A phenylalanine on a β-strand, flanked by a helix bearing two aspartates, marked the binding site on the target, a GCN5-related N-acetyltransferase from Methanofollis. Nothing here was measured; every structure and outcome was computed.

Target sequence: MATVIRPYRDDDFETVMAIERGEDGSDYQSAVFVRQAGVLFPQTFFVLEHEGTAAGFTVGGGVQGDGGRAWVLRLKVRADLRGRGFGRLLLSCLLDALHDRGVAEVLLSVSPQNLPAVRLYESSGFGVAVKEEGYFGEGEDRLLMRLPPG

Starting minibinder, 91 residues: MTLKEEIMRELRQAKSEEEVVNTFKRKAGAIEQDWLDFGKRIKVTVTSKDSILQIKINTAEGEEYFFHFDLKDPKLIKNVDEFLTGLFAAR

Computed backbone of the complex, before any changes:
């Protein structure tokens, strides 16, 4: 079955917002992020379609004033569709799109406890640059990971 | 014979994953020209890795579309037929 990774469109809002929110997230905060990402990052906001429905999405954002650097802001796959390689496809396509735009170095943050994501990033060439205790507040430690210029 | 029919004929005769990938690599320029004949500029990039064929379409507006086909899928020919139908209809 063919899998398509394509730009986010406004009519994806409800589906992508639900993926962003997940089981435990805030409807409001999820909607805010998805709406703003659609405005700010239209060329690096991708949706993965599988069997005609959105299965995941990713958002990349360039560092203002530094055209060689970008951040992976989101990489999410529907919970019931994880483990099928969709996260890897989304990441690969986002990195390709960022490199096409002159980005040489890519960064991200990830919970050290999210072992599947850490493994995905390591196998994609990211290395841990630093571990930040409480990067997003108490109890929210993060690995800052970096994909060096290739 | 249309470009789609020409591509499909060659794909049906392909005897390996490599031949499928190479057919698209050879035809990428013809697909680009066919779109240009309708006044629209695209770039077609064909790659493969781990038995997955990727066809990437870049539009003049800066959009990127990535189509992935499992080269081991028994429905490969049907899936590519559907993709090409949509691609040529979109111009």
């Amino acid at each position: 079955m063919a899998t398509v990774i394509r730009p986010y469109r406004d009519d994806d809002f409800e589906t992508v917002m639900a993926i962003e929110r997940g089981e435990d997230g805030s409807d409001y905060q999820s909607a805010v992020f998805v709406r703003q990402a659609g405005v700010l990052f239209p060329q690096t906001f991708f949706v993965l379609e599988h069997e005609g429905t959105a299965a995941g999405f990713t958002v990349g954002g360039g560092v203002q004033g530094d055209g060689g650097r970008a951040w992976v802001l989101r990489l999410k796959v529907r919970a019931d569709l994880r483990g099928r390689g969709f996260g890897r496809l989304l990441l690969s396509c986002l990195l390709d799109a960022l490199h096409d735009r002159g980005v040489a170095e890519v960064l991200l943050s990830v919970s050290p406890q999210n072992l599947p994501a850490v493994r995905l990033y390591e196998s994609s060439g990211f290395g841990v640059a630093v571990k930040e205790e409480g990067y997003f507040g108490e109890g929210e430690d993060r690995l800052l990971m970096r994909l060096p210029p290739g | 014979m249309t470009l789609k029919e020409e591509i499909m004929r060659e794909l049906r005769q392909a005897k390996s994953e490599e031949e499928v990938v190479n057919t698209f690599k050879r035809k990428a320029g013809a697909i680009e020209q066919d779109w240009l004949d309708f006044g629209k500029r695209i770039k077609v990039t064909v790659t493969s890795k781990d038995s997955i064929l990727q066809i990437k379409i870049n539009t003049a507006e800066g959009e990127e579309y990535f189509f992935h086909f499992d080269l081991k899928d028994p429905k490969l020919i049907k899936n590519v037929d559907e993709f090409l139908t949509g691609l040529f209809a979109a111009r």

The binder's third strand paired with the target's backbone at Thr3 and Ile5. Its side chains reached that phenylalanine, Phe46, and the target helix carrying Asp96 and Asp100. Each trial was compared with the working design, the best so far.

Trial 1 put lysine in place of Glu64, a third-strand residue that lay against target Phe46 and Ala97 and paired with Arg101, close to the like-charged Asp100. For this binder, the swap was predicted to help binding, and it was kept. Lys64 retained the packing and formed salt bridges with both aspartates, which probably outweighed the binder's lost links to target Arg101.

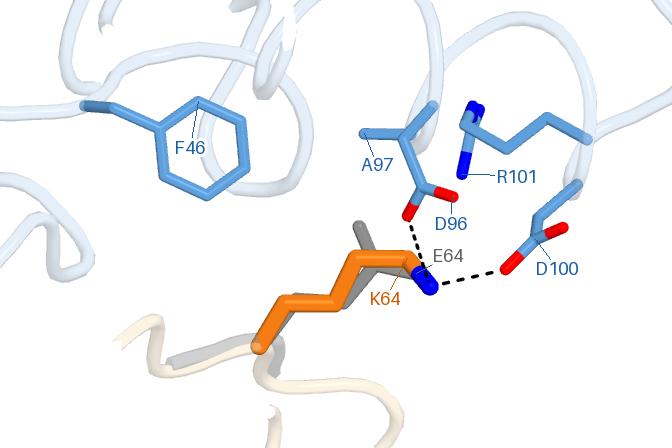
Lysine (orange) in place of Glu64 (gray), with target Phe46, Asp96, Asp100 and Arg101 in blue. Here and below, any dashes link polar atoms that lie close in one sampled model; the text goes by what most predictions agree on, which may be fewer bonds.

Trial 2 put tryptophan in place of Lys64, which bridged the aspartates, and leucine in place of Phe67, which touched target Met1 and Val4. The short version: much worse predicted binding. Trp64 met target Phe46 and Asp100 without salt bridges, Leu67 reached only Val4, and binder Phe66 left Asp96. Lost charge and added bulk may both have mattered.

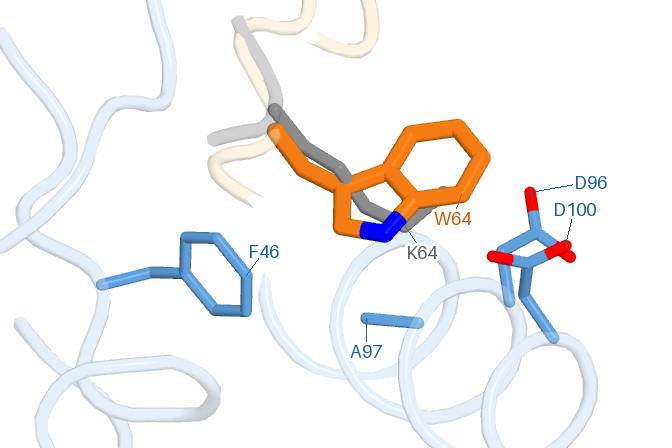
Tryptophan in place of Lys64, with target Phe46, Asp96, Ala97 and Asp100.

Trial 3 paired tryptophan in place of Lys64 with aspartate in place of Tyr65, which rested on target Arg6 and Pro7 and hydrogen-bonded to Arg9. The pair seemed to diminish predicted affinity sharply. No reliable arrangement of the complex emerged, so contacts could not explain the loss.

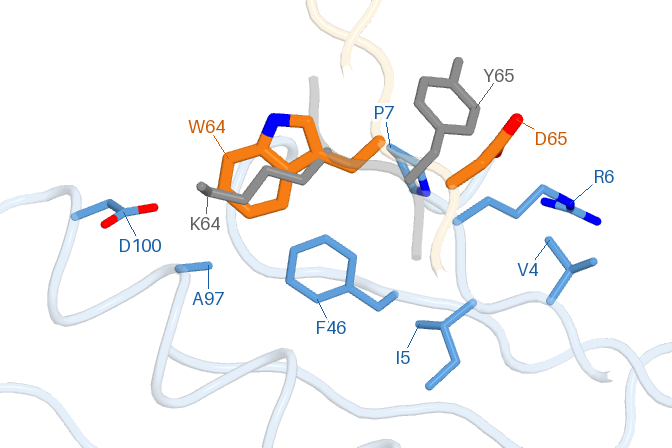
Tryptophan in place of Lys64 and aspartate in place of Tyr65, with target Arg6, Pro7 and Phe46.

Trial 4 changed the same positions, with tryptophan in place of Lys64 and methionine in place of Tyr65. The computed consequence for complex formation was a large loss. Trp64 touched target Phe46, Ala97 and Asp100, Met65 missed Pro7, and binder Phe66 again left Asp96. The large indole may have disturbed its neighbours, though it was never tested alone.

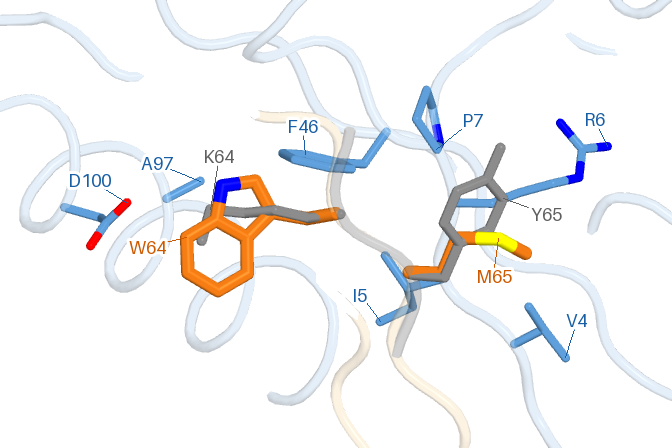
Tryptophan in place of Lys64 and methionine in place of Tyr65, with target Arg6, Pro7 and Phe46.

Trial 5 put histidine in place of Asn58, which grazed target Asp100 from the second strand, and leucine in place of Phe66, which paired with the backbone of target Ile5 and nestled among Ile5, Phe46, Cys93 and Asp96. These swaps were predicted to hinder binding severely. The complex could not be modelled with confidence. Losing the central ring was a plausible but unisolated cause.

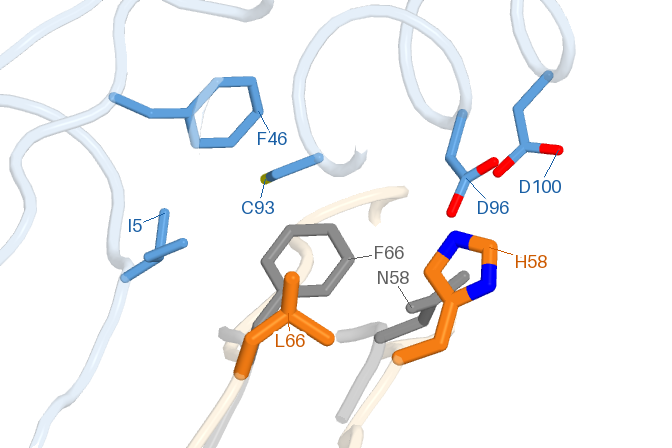
Leucine in place of Phe66 and histidine in place of Asn58, with target Ile5, Phe46, Cys93 and Asp100.

Trial 6 put tyrosine in place of Asn58, at the edge of target Asp100, and glutamine in place of the salt-bridging Lys64. In short: no real change in binding was expected, and neither was kept. Tyr58 found no steady partner, while Gln64 lay against target Phe46 and Ala97 and hydrogen-bonded to Asp100. A positive charge at position 64 therefore looked dispensable.

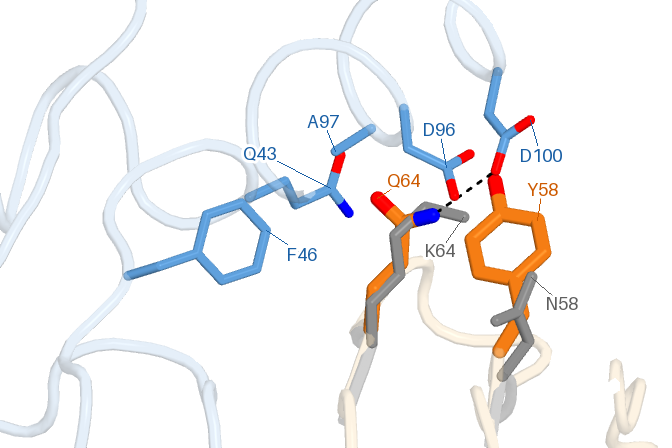
Glutamine in place of Lys64 and tyrosine in place of Asn58, with target Phe46, Ala97 and Asp100.

Trial 7 put isoleucine in place of Lys64, between target Phe46 and the aspartates, and leucine in place of His68, which touched target Thr3, Ile5 and Leu89. The pair seemed to enhance modelled affinity, and both entered the working design. Ile64 covered target Phe46 and Ala97, Leu68 kept the histidine's contacts, and binder Asn58 gained a hydrogen bond to Asp100. Nonpolar side chains probably suited these largely nonpolar patches, though neither swap could take sole credit.

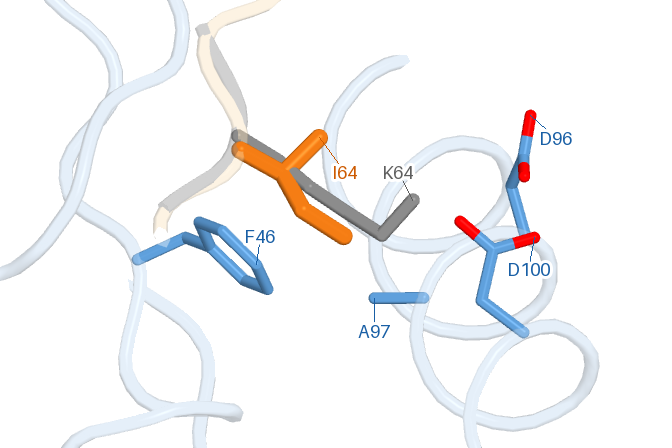
Isoleucine in place of Lys64, with target Phe46, Asp96, Ala97 and Asp100.

Trial 8 put isoleucine in place of Phe66, the ring among target Ile5, Phe46 and Cys93, and serine in place of Phe69, which had no steady partner. The predicted consequence for the complex was a large loss. The binder shifted: Ile66 touched only target Val4, and Ser69 paired with the backbone of Met1. A shorter, branched side chain apparently could not anchor the strand as the ring had, although the serine may have contributed.

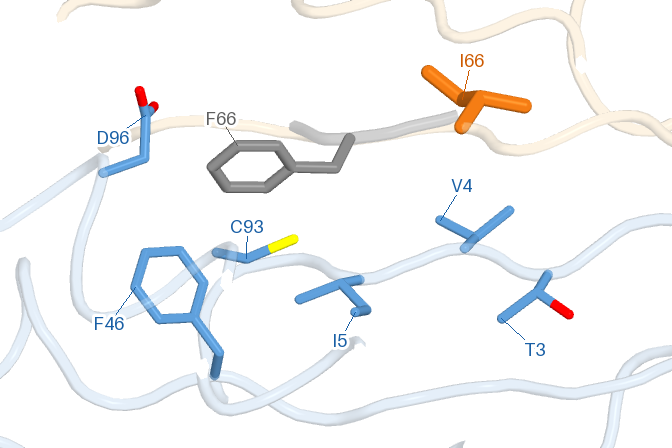
Isoleucine in place of Phe66, with target Val4, Ile5, Phe46 and Cys93.

Trial 9 put threonine in place of Asn58, now hydrogen-bonded to target Asp100. For this binder, the swap was predicted to be binding-neutral, and it was set aside. Thr58 made no lasting contact, suggesting that the hydrogen bond was worth little, as is common where water can substitute.

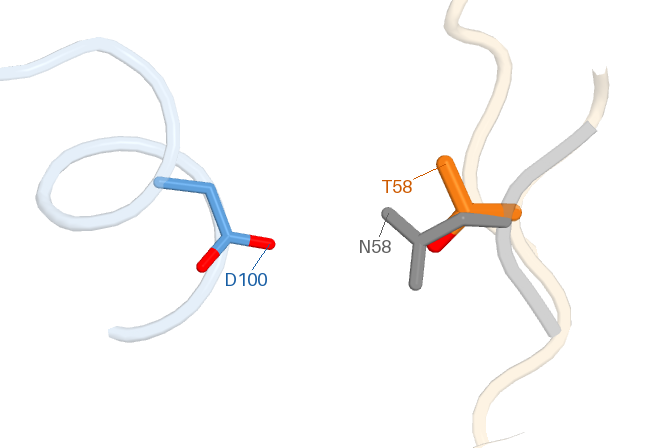
Threonine in place of Asn58, with target Asp100.

Trial 10 put tyrosine in place of Phe67, which lay on target Val4, and glycine in place of Asp70, which had no stable contact. The short version: binding was predicted to be far weaker. The strand slipped, and Tyr67 took the spot at target Thr3, Ile5 and Leu89 that binder Leu68 had held. Binder Glu63 ended up near the like-charged target Asp100, though paired with Arg101. Glycine's flexibility may have loosened the strand, but either swap could have been responsible.

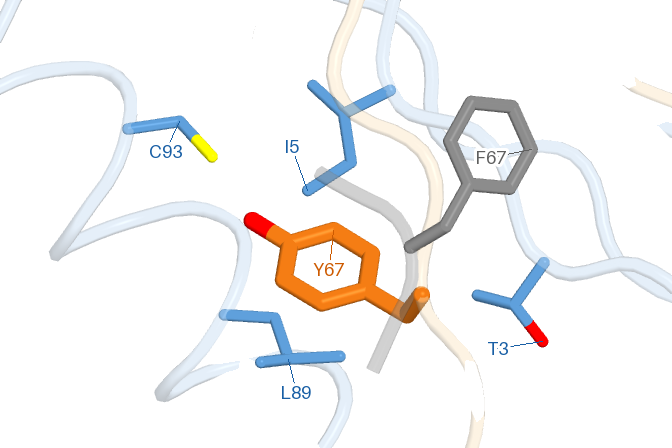
Tyrosine in place of Phe67, with the old binder laid onto the new pose beside target Thr3, Ile5 and Leu89.

Trial 11 put lysine in place of Glu6 and glutamine in place of Arg9, both in the binder's first helix and without steady target contacts. The swaps seemed to leave predicted affinity intact and were not kept. The new side chains did not engage the target either, which probably explained the indifference.

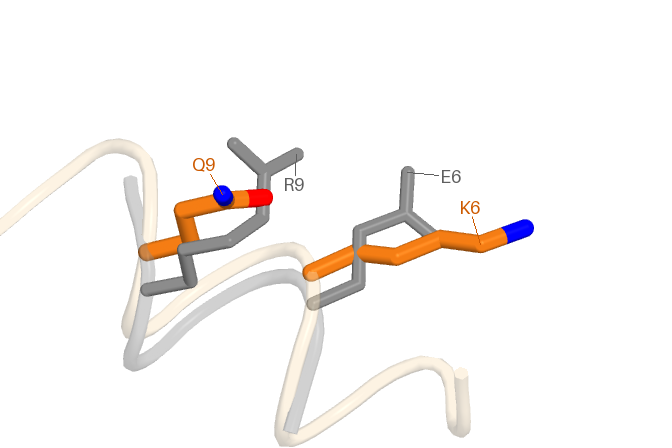
Lysine in place of binder Glu6 and glutamine in place of binder Arg9, with no target residue near enough to draw.

Trial 12 put serine in place of Glu61, a loop residue brushing target Gln43, and leucine in place of Tyr65, which covered target Arg6 and Pro7. The computed consequence for complex formation was a loss. Ser61 still brushed Gln43, but Leu65 reached only Arg6. Aromatic rings stack well on proline, so the missing Pro7 contact was the likelier cause.

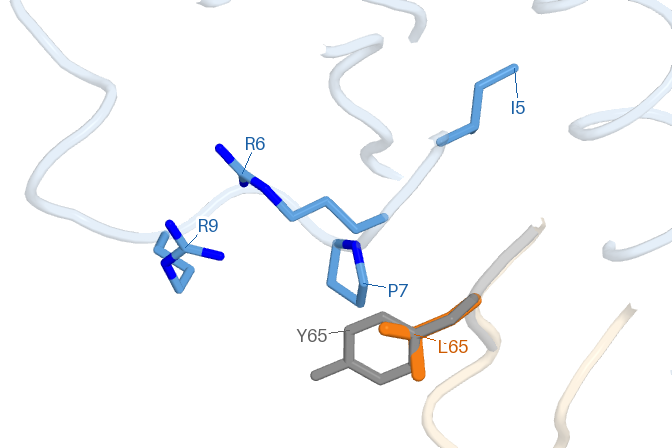
Leucine in place of Tyr65, with target Ile5, Arg6, Pro7 and Arg9.

Trial 13 combined leucine in place of Tyr65 with methionine in place of Asn79, which touched target Met1 from the binder's third helix. This pair was expected to hinder binding greatly. Met79 kept that contact, while Leu65 only skimmed target Ile5, Arg6 and Pro7. This again pointed to the lost ring, though a cost from the methionine could not be excluded.

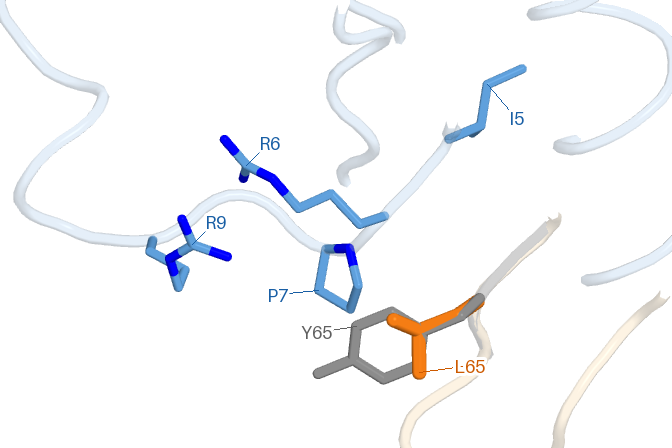
Leucine in place of Tyr65, beside target Arg6 and Pro7.

Trial 14 put tyrosine in place of Lys56, which bridged both target aspartates from the second strand, and lysine in place of Asn58, the hydrogen-bond partner of Asp100. In brief: binding was expected to be much worse. Tyr56 hardly reached Asp100, Lys58 formed a salt bridge with it, and binder Glu63 left target Pro7. The relocated charge missed Asp96 and apparently could not replace the original.

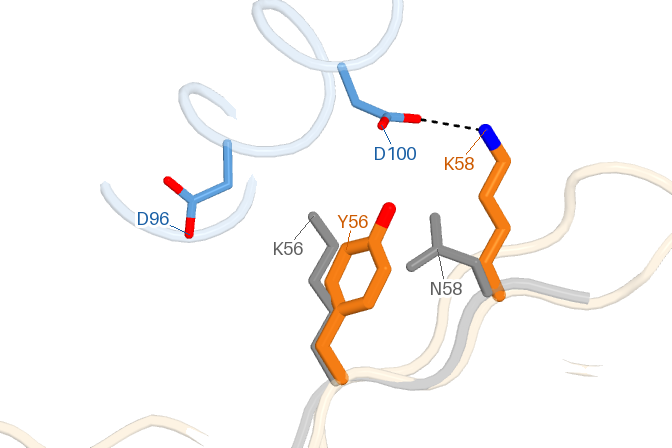
Tyrosine in place of Lys56 and lysine in place of Asn58, with target Asp96 and Asp100.

Trial 15 put asparagine in place of Ile64, which sat against target Phe46 and Ala97. The swap seemed to diminish computed affinity. Asn64 touched only Phe46, and binder Asn58 lost its bond to target Asp100. Asparagine was probably too short and polar to cover a patch that isoleucine, lysine and glutamine had all spanned.

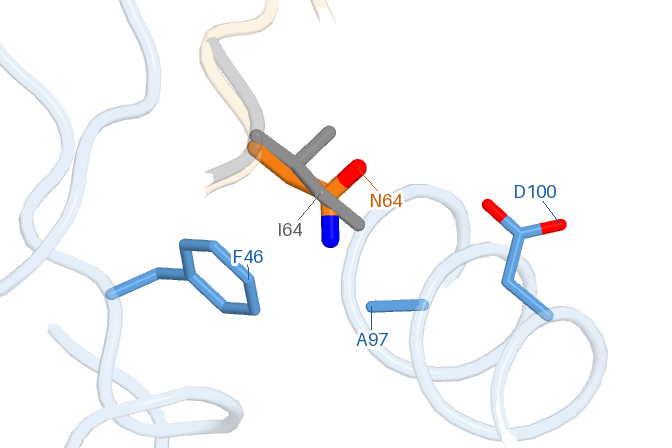
Asparagine in place of Ile64, with target Phe46, Ala97 and Asp100.

Trial 16 put tyrosine in place of both Phe66, lodged against target Ile5, Phe46, Cys93 and Asp96, and the unengaged Phe69. The predicted consequence for the complex was no real difference, and the working design stood. Tyr66 kept the ring's contacts and added hydrogen bonds to target Asp96 and the backbone of Cys93 and Ala97, while Tyr69 reached Ala2. The new bonds may merely have repaid the cost of stripping water from the hydroxyl.

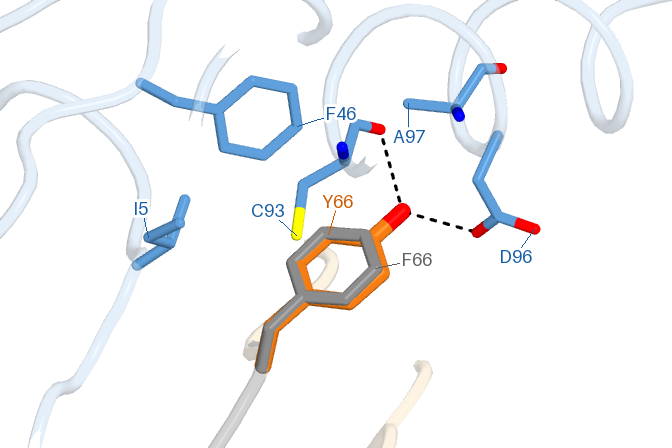
Tyrosine in place of Phe66, with target Ile5, Phe46, Cys93, Asp96 and Ala97.

Trial 17 put histidine in place of Phe38, a second-helix residue with no steady target contact, and arginine in place of Gln54, which grazed target Cys93 and Asp96 from the second strand. For this binder, the swaps were predicted to help binding, and both were kept. Arg54 formed a salt bridge with Asp96 and a hydrogen bond to target Ser92, while His38 remained unengaged. Arginine was thus the likelier contributor, although it was not tested alone.

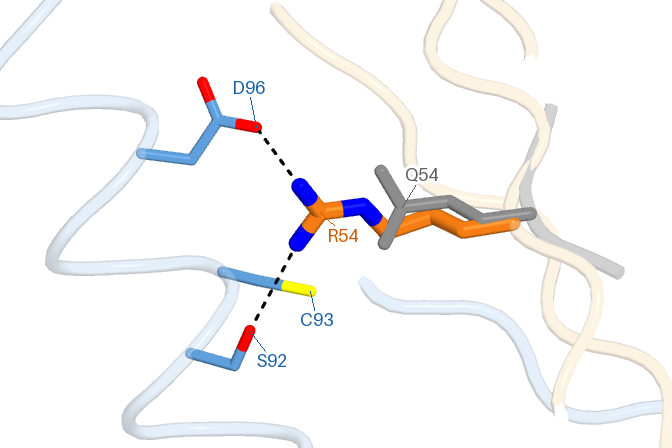
Arginine in place of Gln54, with target Ser92, Cys93 and Asp96.

That design, carrying His38, Arg54, Ile64 and Leu68, was the best overall and was predicted to bind far better than the start.

Final sequence: MTLKEEIMRELRQAKSEEEVVNTFKRKAGAIEQDWLDHGKRIKVTVTSKDSILRIKINTAEGEIYFFLFDLKDPKLIKNVDEFLTGLFAAR

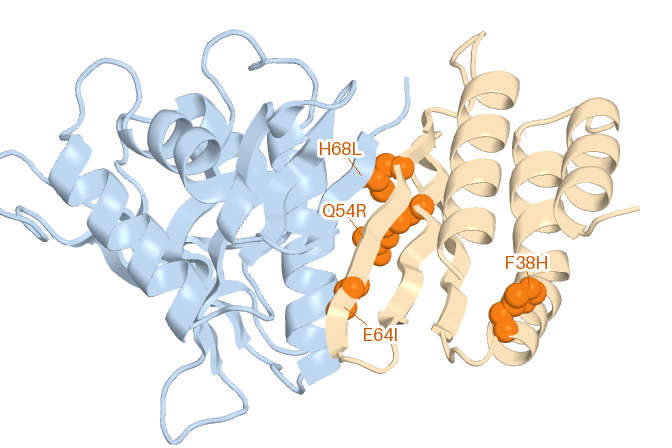
The final complex, with the target pale blue, the binder pale orange and the side chains that differ from the start as orange spheres.

The predictions favored a binder strand paired with target Thr3 and Ile5, with an aromatic ring at position 66 against Phe46 and Cys93. Around that ring, they favored isoleucine at 64 together with leucine at 68, and tyrosine at 65 over target Arg6 and Pro7. The acidic helix was best met from the neighbouring strand, by lysine at 56 and probably arginine at 54, while position 58 tolerated change. The choices to avoid were glutamate or asparagine at 64 and, judging from paired swaps, tryptophan at 64, nonaromatic residues at 65 or 66, loss of the charge at 56, and changes that let the strand slip out of register.